Editing a nanobody against a putative P-II protein

The target was a putative nitrogen regulatory protein P-II, possibly one domain of it: MDEKFELIMCIINAGFSDAVMDAARSCGARGGTVIHARGTARQEVETRFNISIHPEKEVVLILASNKIKDDILHAIYQEVGLNSPGQGIAFSMPVDEVVGINNKKTEVVR

The starting binder was a nanobody, numbered sequentially along its chain rather than by an antibody scheme: QVQLQESGGGLVQPGGSLRLSCAASGTDLRLSTVGWYRQAPGKERELVASITFSGRLVYAESVEGRFTISRDNVKNTLYLQMNSLKPEDTAMYYCRDILHRSWGQGTQVTVSS

Computed backbone of the complex, before any changes:
Amino acid sequence: MDEKFELIMCIINAGFSDAVMDAARSCGARGGTVIHARGTARQEVETRFNISIHPEKEVVLILASNKIKDDILHAIYQEVGLNSPGQGIAFSMPVDEVVGINNKKTEVVR
Amino acid sequence: QVQLQESGGGLVQPGGSLRLSCAASGTDLRLSTVGWYRQAPGKERELVASITFSGRLVYAESVEGRFTISRDNVKNTLYLQMNSLKPEDTAMYYCRDILHRSWGQGTQVTVSS
């Protein structure tokens, strides 16, 4: 396969997926998929205060060429990372095989 | 304090050209993904062009071949050269620095015959 892809996964507080996608698109990403999720509270908070916290989260999945992956991760970190209210984490993993990417024009027309 | 100041907007006829400038202070534009966005009335703000932190250039499909983004490292200024302007390019244009999540106040570009 001539072009290698990576899956970028970003886990953030609910309401910040648009900011993640804006950052990714500024680096050339074409789109992503958002999954609504519920996170567990930080273990220290739940244990210390004997409460259960299940904050709403969003998981953003972005399939991207390995050529732009580092730019995307850097922009996401700047947008929703350590110094943002989104308080997110992001990581990438290599994708072994991708189908449906190189045939988009034919399938979209249909 | 990070400040972004756009300039260069105006009224121009279809087919004309404008050059937008974004002067930055309190930040080094090379340390971030920086770019130009635009918002037409009743529409969402959209990316026009950007320079990623690694130096890659990104253009929206609608402006590719007509617009050129560049950065002057000495002046710490981001530029957008807009050629072959169309009425569809009419919008408020904004400069952004993702590192500081900063926006300028915008400069209006109006393309009408």
């Amino acid at each position: 396969m001539d072009e290698k892809f990576e899956l970028i996964m970003c886990i953030i507080n609910a309401g910040f997926s648009d900011a993640v996608m804006d950052a990714a698109r500024s680096c050339g990403a074409r789109g992503g998929t958002v999954i609504h999720a519920r996170g567990t509270a930080r273990q220290e908070v739940e244990t210390r205060f004997n409460i259960s916290i299940h904050p709403e989260k969003e998981v953003v999945l972005i399939l991207a060429s390995n050529k732009i992956k580092d730019d995307i991760l850097h922009a996401i970190y700047q947008e929703v990372g350590l110094n943002s209210p989104g308080q997110g984490i992001a990581f990438s993993m290599p994708v072994d095989e991708v189908v449906g990417i190189n045939n988009k024009k034919t399938e979209v027309v249909r | 304090q990070v400040q972004l100041q756009e300039s260069g907007g105006g009224l121009v006829q279809p087919g004309g050209s404008l050059r937008l400038s974004c002067a930055a202070s309190g930040t080094d534009l090379r340390l971030s993904t920086v770019g130009w966005y635009r918002q037409a009335p009743g529409k969402e703000r959209e990316l026009v062009a950007s320079i990623t932190f690694s130096g890659r250039l990104v253009y929206a499909e609608s402006v590719e071949g007509r617009f050129t983004i560049s950065r002057d490292n000495v002046k710490n200024t981001l530029y957008l050269q807009m050629n072959s302007l169309k009425p569809e390019d009419t919008a408020m244009y904004y400069c952004r620095d993702i590192l500081h999540r900063s926006w300028g106040q915008g400069t209006q570009v109006t393309v009408s015959s």

The site lay mainly on two helical stretches of the target, one carrying D22, A23, S26 and C27 and the other D71, H74, A75, Q78 and E79. The nanobody faced it chiefly with CDR2 and CDR3, while framework residue L47 rested on target S26. All structures and binding changes here were computed from modelled interfaces, not measured. Each variant was made from, and compared with, the best design up to that point, called the parent sequence.

The first variant carried R56->N in CDR2, where the arginine had only brushed target K67, I68 and D71. Predicted binding stayed about the same. The asparagine formed a hydrogen bond to target D71, but this apparently offered no net advantage, and the parent sequence was kept.

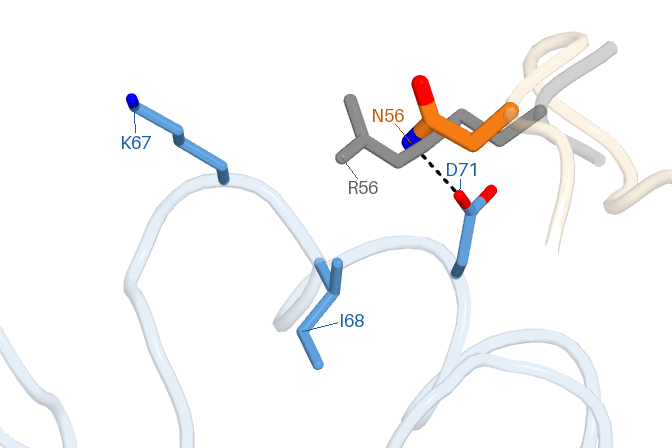
R56->N near target K67, I68 and D71, with the old side chain in gray, the new one in orange and target residues in blue. Each close-up shows one of several predicted models, with close polar atoms joined by dashes; some don't hold up in repeat predictions, and the text doesn't count them.

In CDR1, T33->V replaced a threonine in light contact with target S26, C27 and A75. With this edit, the expected affinity fell. The variant could not be placed reliably on the target and was dropped. Valine has nearly the shape of threonine but lacks its hydroxyl, which may have mattered in these surroundings.

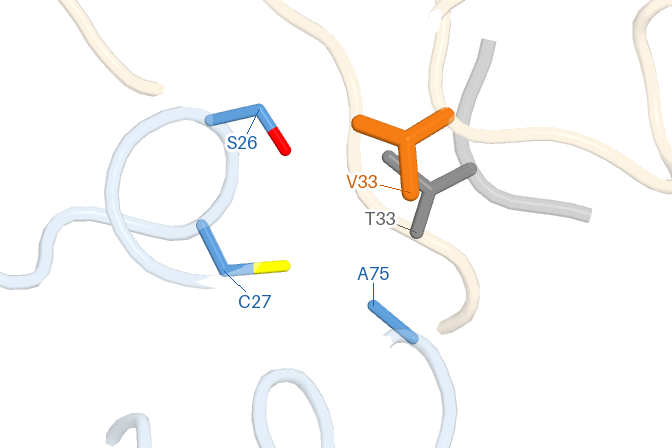
T33->V beside target S26, C27 and A75.

The edit T52->R altered a CDR2 residue that lay against target C27 and D71 and hydrogen-bonded to D71. Modelled binding deteriorated sharply relative to the parent sequence. No dependable binding geometry emerged. Although arginine can pair with aspartate, it was probably too long for a space that threonine filled at close range.

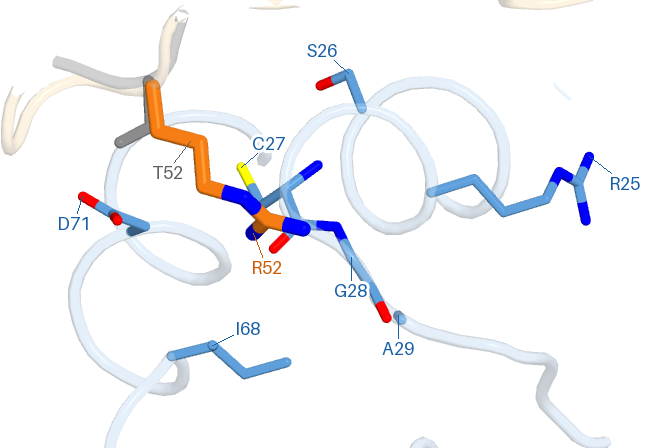
T52->R laid onto the earlier pose, near target S26, C27, I68 and D71.

At the same position, T52->S kept a hydroxyl but removed the methyl group of the threonine that met target C27 and D71. This edit was predicted to make binding weaker, and the placement was again uncertain. The two substitutions suggested that the position needed both a hydrogen-bonding group and a compact, branched shape, so T52 stayed.

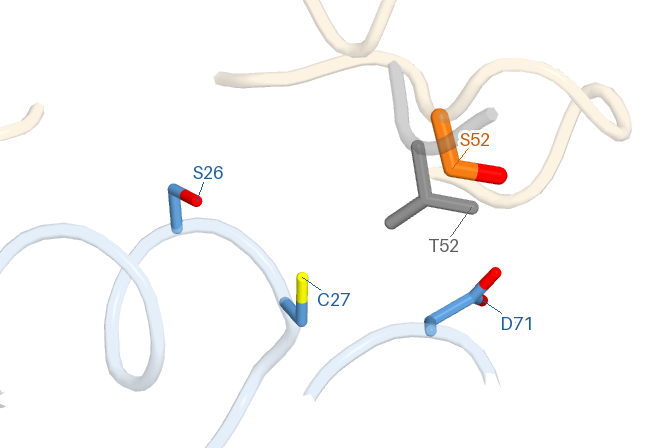
T52->S laid onto the earlier pose, with target S26, C27 and D71.

In CDR3, I98->E changed an isoleucine that grazed target A23, S26, A75, Q78 and E79. When it was introduced, computed binding declined steeply. The model found no convincing complex, and the edit was discarded. A likely cause was repulsion between the new carboxylate and the target's acidic E79 and nearby D22.

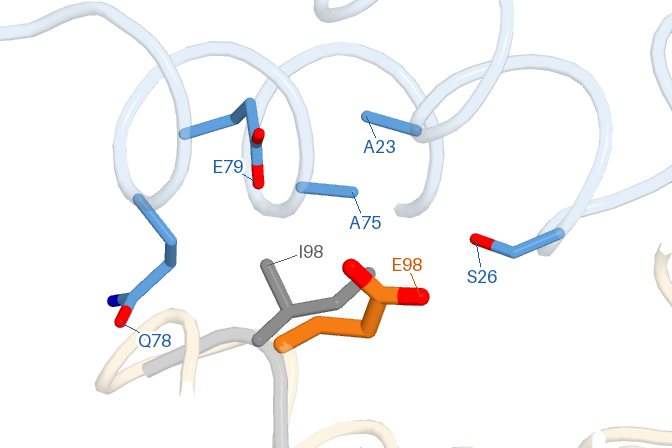
I98->E laid onto the earlier pose, among target A23, S26, A75, Q78 and E79.

The neighboring edit L99->T replaced a leucine lying against target Q78. Predicted binding went up. The threonine made only faint contact with target H74, A75 and Q78, but the rest of CDR3 settled differently. Binder R96 switched its salt bridge from target E79 to D22, binder I98 packed against S26, and binder R101 reached E79. The benefit probably came from this rearrangement, and the variant became the parent sequence.

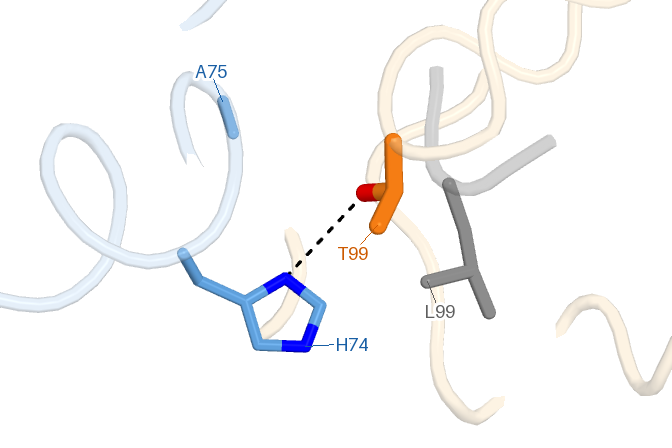
L99->T near target H74 and A75, with the old binder laid onto the new pose.

The next variant combined F53->M, S54->A and L57->Y in CDR2. F53 had rested on target H74, S54 had hydrogen-bonded to D71 through both backbone and side chain, and L57 had no lasting contact. With these edits, the expected affinity fell a long way. The complex could not be modelled with confidence, and none was kept. Losing the serine hydroxyl at target D71 was a plausible cause, though it was not tested alone.

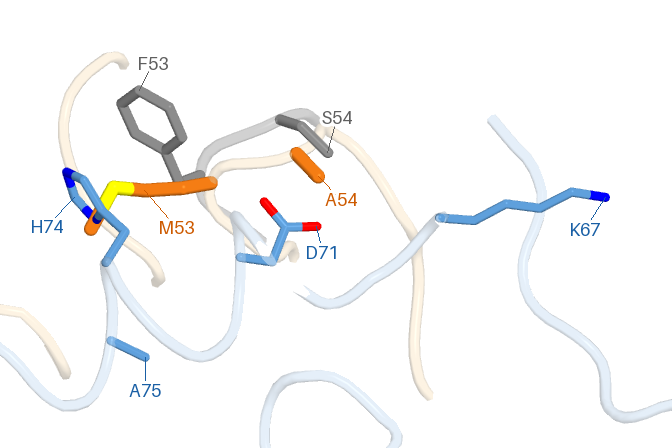
F53->M and S54->A laid onto the earlier pose, with target K67, D71, H74 and A75.

Another variant joined S50->G in CDR2 with T99->Y and R101->S in CDR3. S50 had hydrogen-bonded to the backbone of target S26, T99 had skimmed H74, A75 and Q78, and R101 had formed a salt bridge with E79. Modelled binding was much poorer than in the parent sequence, which was retained. No reliable pose remained. Removing a hydroxyl and a positive charge from separate parts of the interface could explain this, as could the bulk of tyrosine.

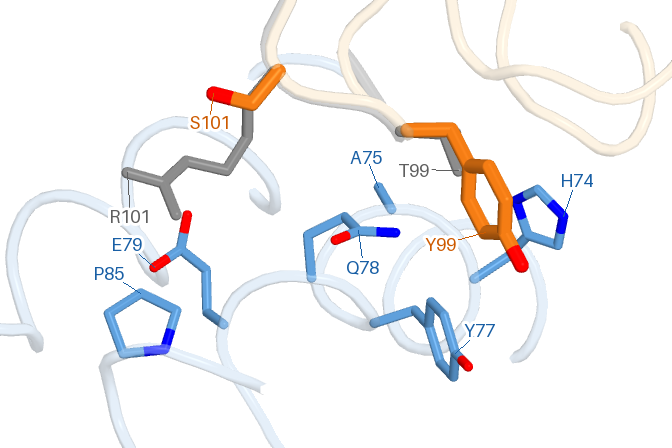
T99->Y and R101->S laid onto the earlier pose, near target H74, Q78 and E79.

The edits S54->R, R56->H and L57->R were then made together. S54 had bonded to target D71, R56 now lay against I68, and L57 had no steady partner. The combination was predicted to make binding far weaker. Its position on the target was unresolved, and it was set aside. Arginine may have crowded target D71 where serine had fitted, although the other edits could have contributed.

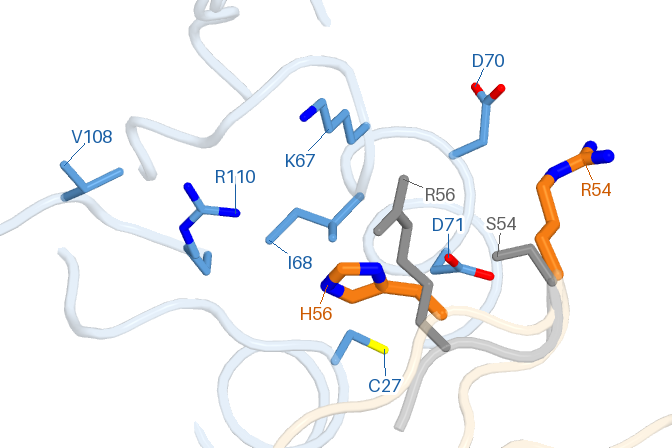
R56->H and S54->R near target K67, I68, D70 and D71.

A further variant carried F53->M, I98->F and T99->K. F53 had packed against target H74 and I98 against A23 and S26, while T99 lightly met H74, A75 and Q78. When these edits were introduced, computed binding declined. Yet M53 still met target H74, F98 covered D22, A23 and S26, and K99 lay on Q78. Binder L31 also gained a hydrogen bond to Q78, and binder R96 and R101 made new links to E79. The contacts did not explain the decline, and the parent sequence stood.

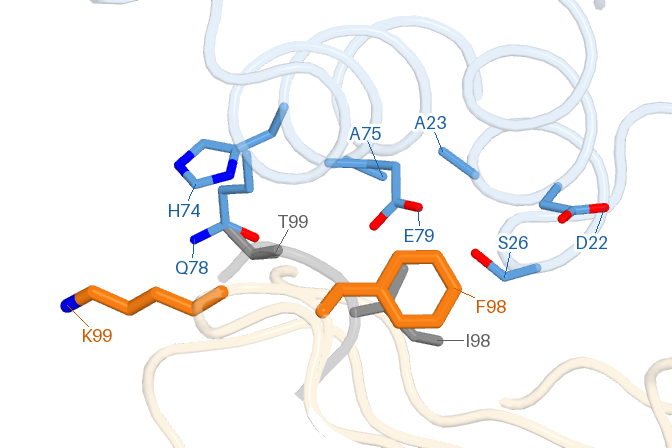
I98->F and T99->K with target D22, A23, S26, Q78 and E79.

Next came T33->S, S50->Q and F53->Y. T33 had lightly touched target S26, C27, D71 and A75, S50 had bonded to the S26 backbone, and F53 had leaned on H74. Predicted binding went down markedly. No trustworthy arrangement was found, and the edits were abandoned. Glutamine may have been too long to reproduce the close hydrogen bond of serine, but its effect could not be separated from the others.

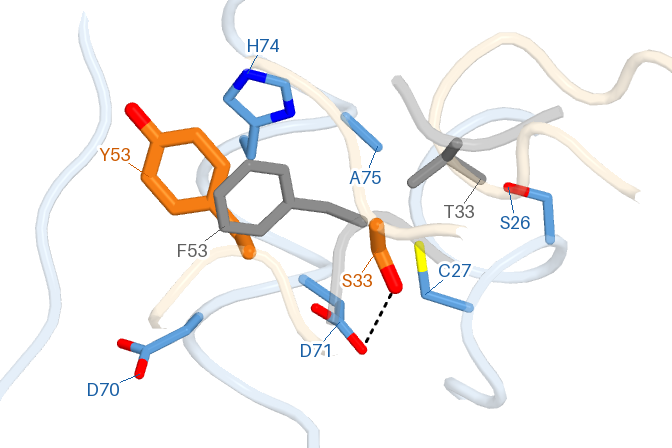
F53->Y and T33->S near target S26, C27, D71 and H74.

The following variant combined L31->D in CDR1 with R56->N and I98->R. The L31 backbone had hydrogen-bonded to target H74, R56 had rested on I68, and I98 on A23 and S26. With these edits, the expected affinity rose. D31 only grazed target H74 and Q78, and N56 bonded to D71. R98 packed against target D22 and A23, formed salt bridges with D22 and E79, and hydrogen-bonded to S26 and the D22 backbone. Binder R96 and R101 also gained links to E79. A positive side chain between acidic residues offered a likely explanation, though this variant did not isolate it. All three edits entered the parent sequence.

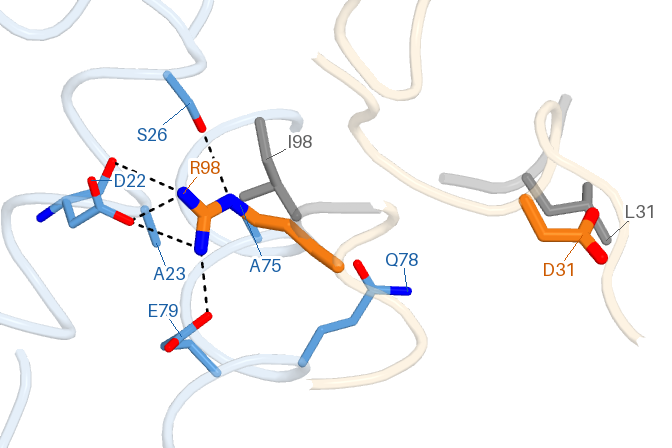
I98->R and L31->D with target D22, A23, S26, Q78 and E79.

The edits S32->T, N56->S and V58->F followed. S32 had made slight contact with target H74 and Q78, N56 had bonded to D71, and V58 had sat against C27 and G28. Modelled binding deteriorated greatly, leaving the parent sequence unchanged. T32 gained a hydrogen bond to target Q78, but S56 scarcely reached D71 and F58 packed only against G28. Binder R96 lost its salt bridge to E79, and R98 lost its packing and backbone hydrogen bond with D22. The larger ring may have shifted the binder enough to disturb CDR3.

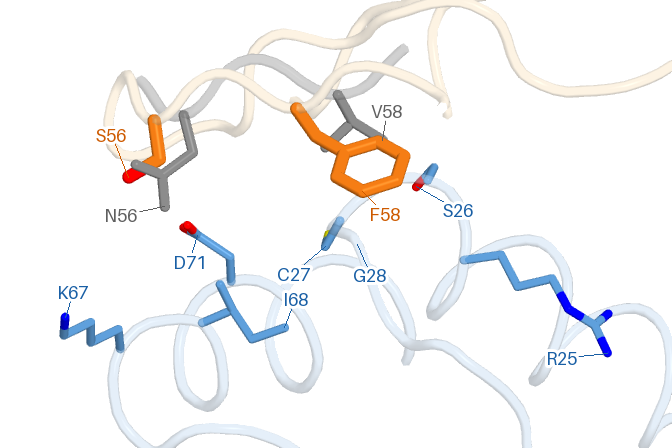
V58->F and N56->S near target C27, G28, I68 and D71.

The single edit R98->N replaced the arginine that bridged target D22 and E79 and also contacted A23 and S26. It was predicted to make binding weaker. The asparagine packed against and hydrogen-bonded to target E79 but did not engage D22. Binder T99 gained packing on Q78, while L47 lost it on S26. A short, neutral amide apparently could not replace a long cation spanning the two helices, so R98 was retained.

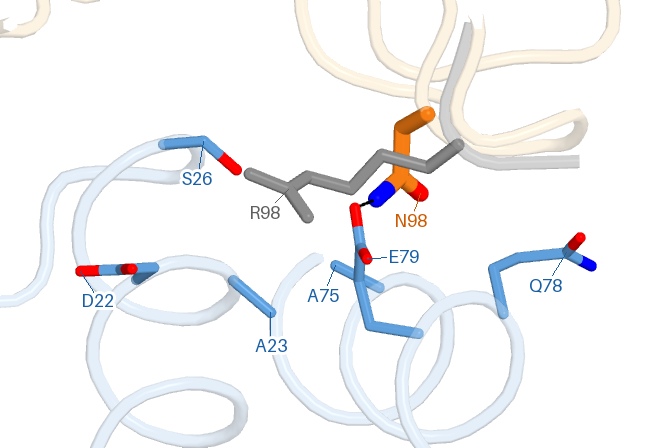
R98->N among target D22, A23, S26, Q78 and E79.

Another variant brought together T33->V, S50->T and T99->R. T33 had packed against target S26, S50 had bonded to that residue's backbone, and T99 now hydrogen-bonded to Q78. When these edits were introduced, computed binding improved. V33 still lay on target S26, T50 kept the backbone bond and added packing there, and R99 rested on Q78. Binder F53 extended its contact to D71, A75 and Q78, although R96 lost its bridge to E79 and R98 its hydrogen bonds to S26 and the D22 backbone. Closer packing may have outweighed these losses. Since T33->V alone had been unfavorable in the starting design, either its surroundings had changed its effect or the other edits compensated. This variant became the parent sequence.

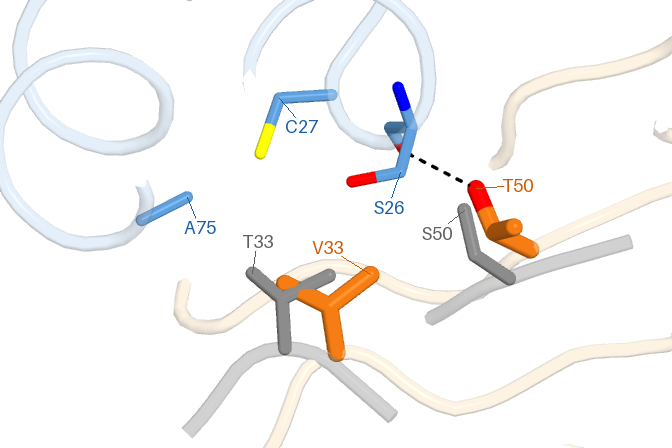
T33->V and S50->T beside target S26, C27 and A75.

The edits S54->G, N56->D and R98->I were then combined. S54 and N56 had both hydrogen-bonded to target D71, while R98 had packed against D22 and A23 and bridged D22 and E79. Predicted binding went down severely. The model gave no credible placement, and the variant was discarded. It had removed a hydroxyl from beside target D71, put a like charge there, and withdrawn the cation between D22 and E79, any of which could have been costly.

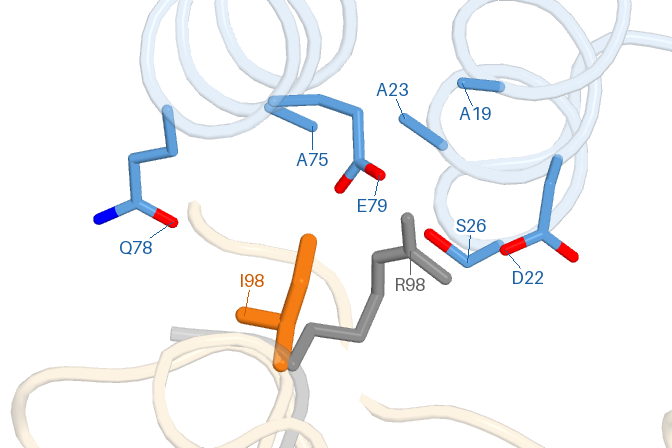
R98->I laid onto the earlier pose, with target D22, A23, S26 and E79.

The best design overall carried L31->D, T33->V, S50->T, R56->N, I98->R and L99->R, the last by way of threonine. It was predicted to bind far better than the starting nanobody, although its modelled interface, which also included a salt bridge from framework E64 to target K104, was only moderately certain.

Its sequence was: QVQLQESGGGLVQPGGSLRLSCAASGTDLRDSVVGWYRQAPGKERELVATITFSGNLVYAESVEGRFTISRDNVKNTLYLQMNSLKPEDTAMYYCRDRRHRSWGQGTQVTVSS

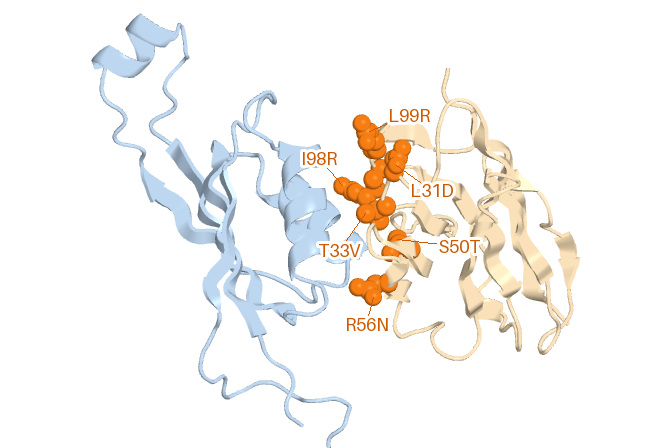
The whole final complex, with the target in pale blue, the binder in pale orange and side chains that differ from the start as orange spheres.

For this target, the predictions favored positive charge in CDR3 facing D22 and E79, supplied by binder R96, R98 and R101. Arginine at position 98 outperformed asparagine, and glutamate there was strongly disfavored. Around target D71, they favored small, neutral hydrogen-bond donors. Binder T52 tolerated neither enlargement nor trimming, and every variant that replaced S54 fared much worse, though always alongside other edits. N56 supplied another bond but made little difference alone.

Against target S26, C27 and G28, the predictions favored compact side chains, with a hydroxyl at binder position 50 to reach the S26 backbone and valine at 58. Binder F53 provided an aromatic cover for target H74 and its neighbors, while the best residue at positions 33 and 99 appeared to depend on context. The changes to avoid were acidic groups facing the target's carboxylates, long or bulky residues at the close CDR2 contacts, and loss of the arginine linking the two helices.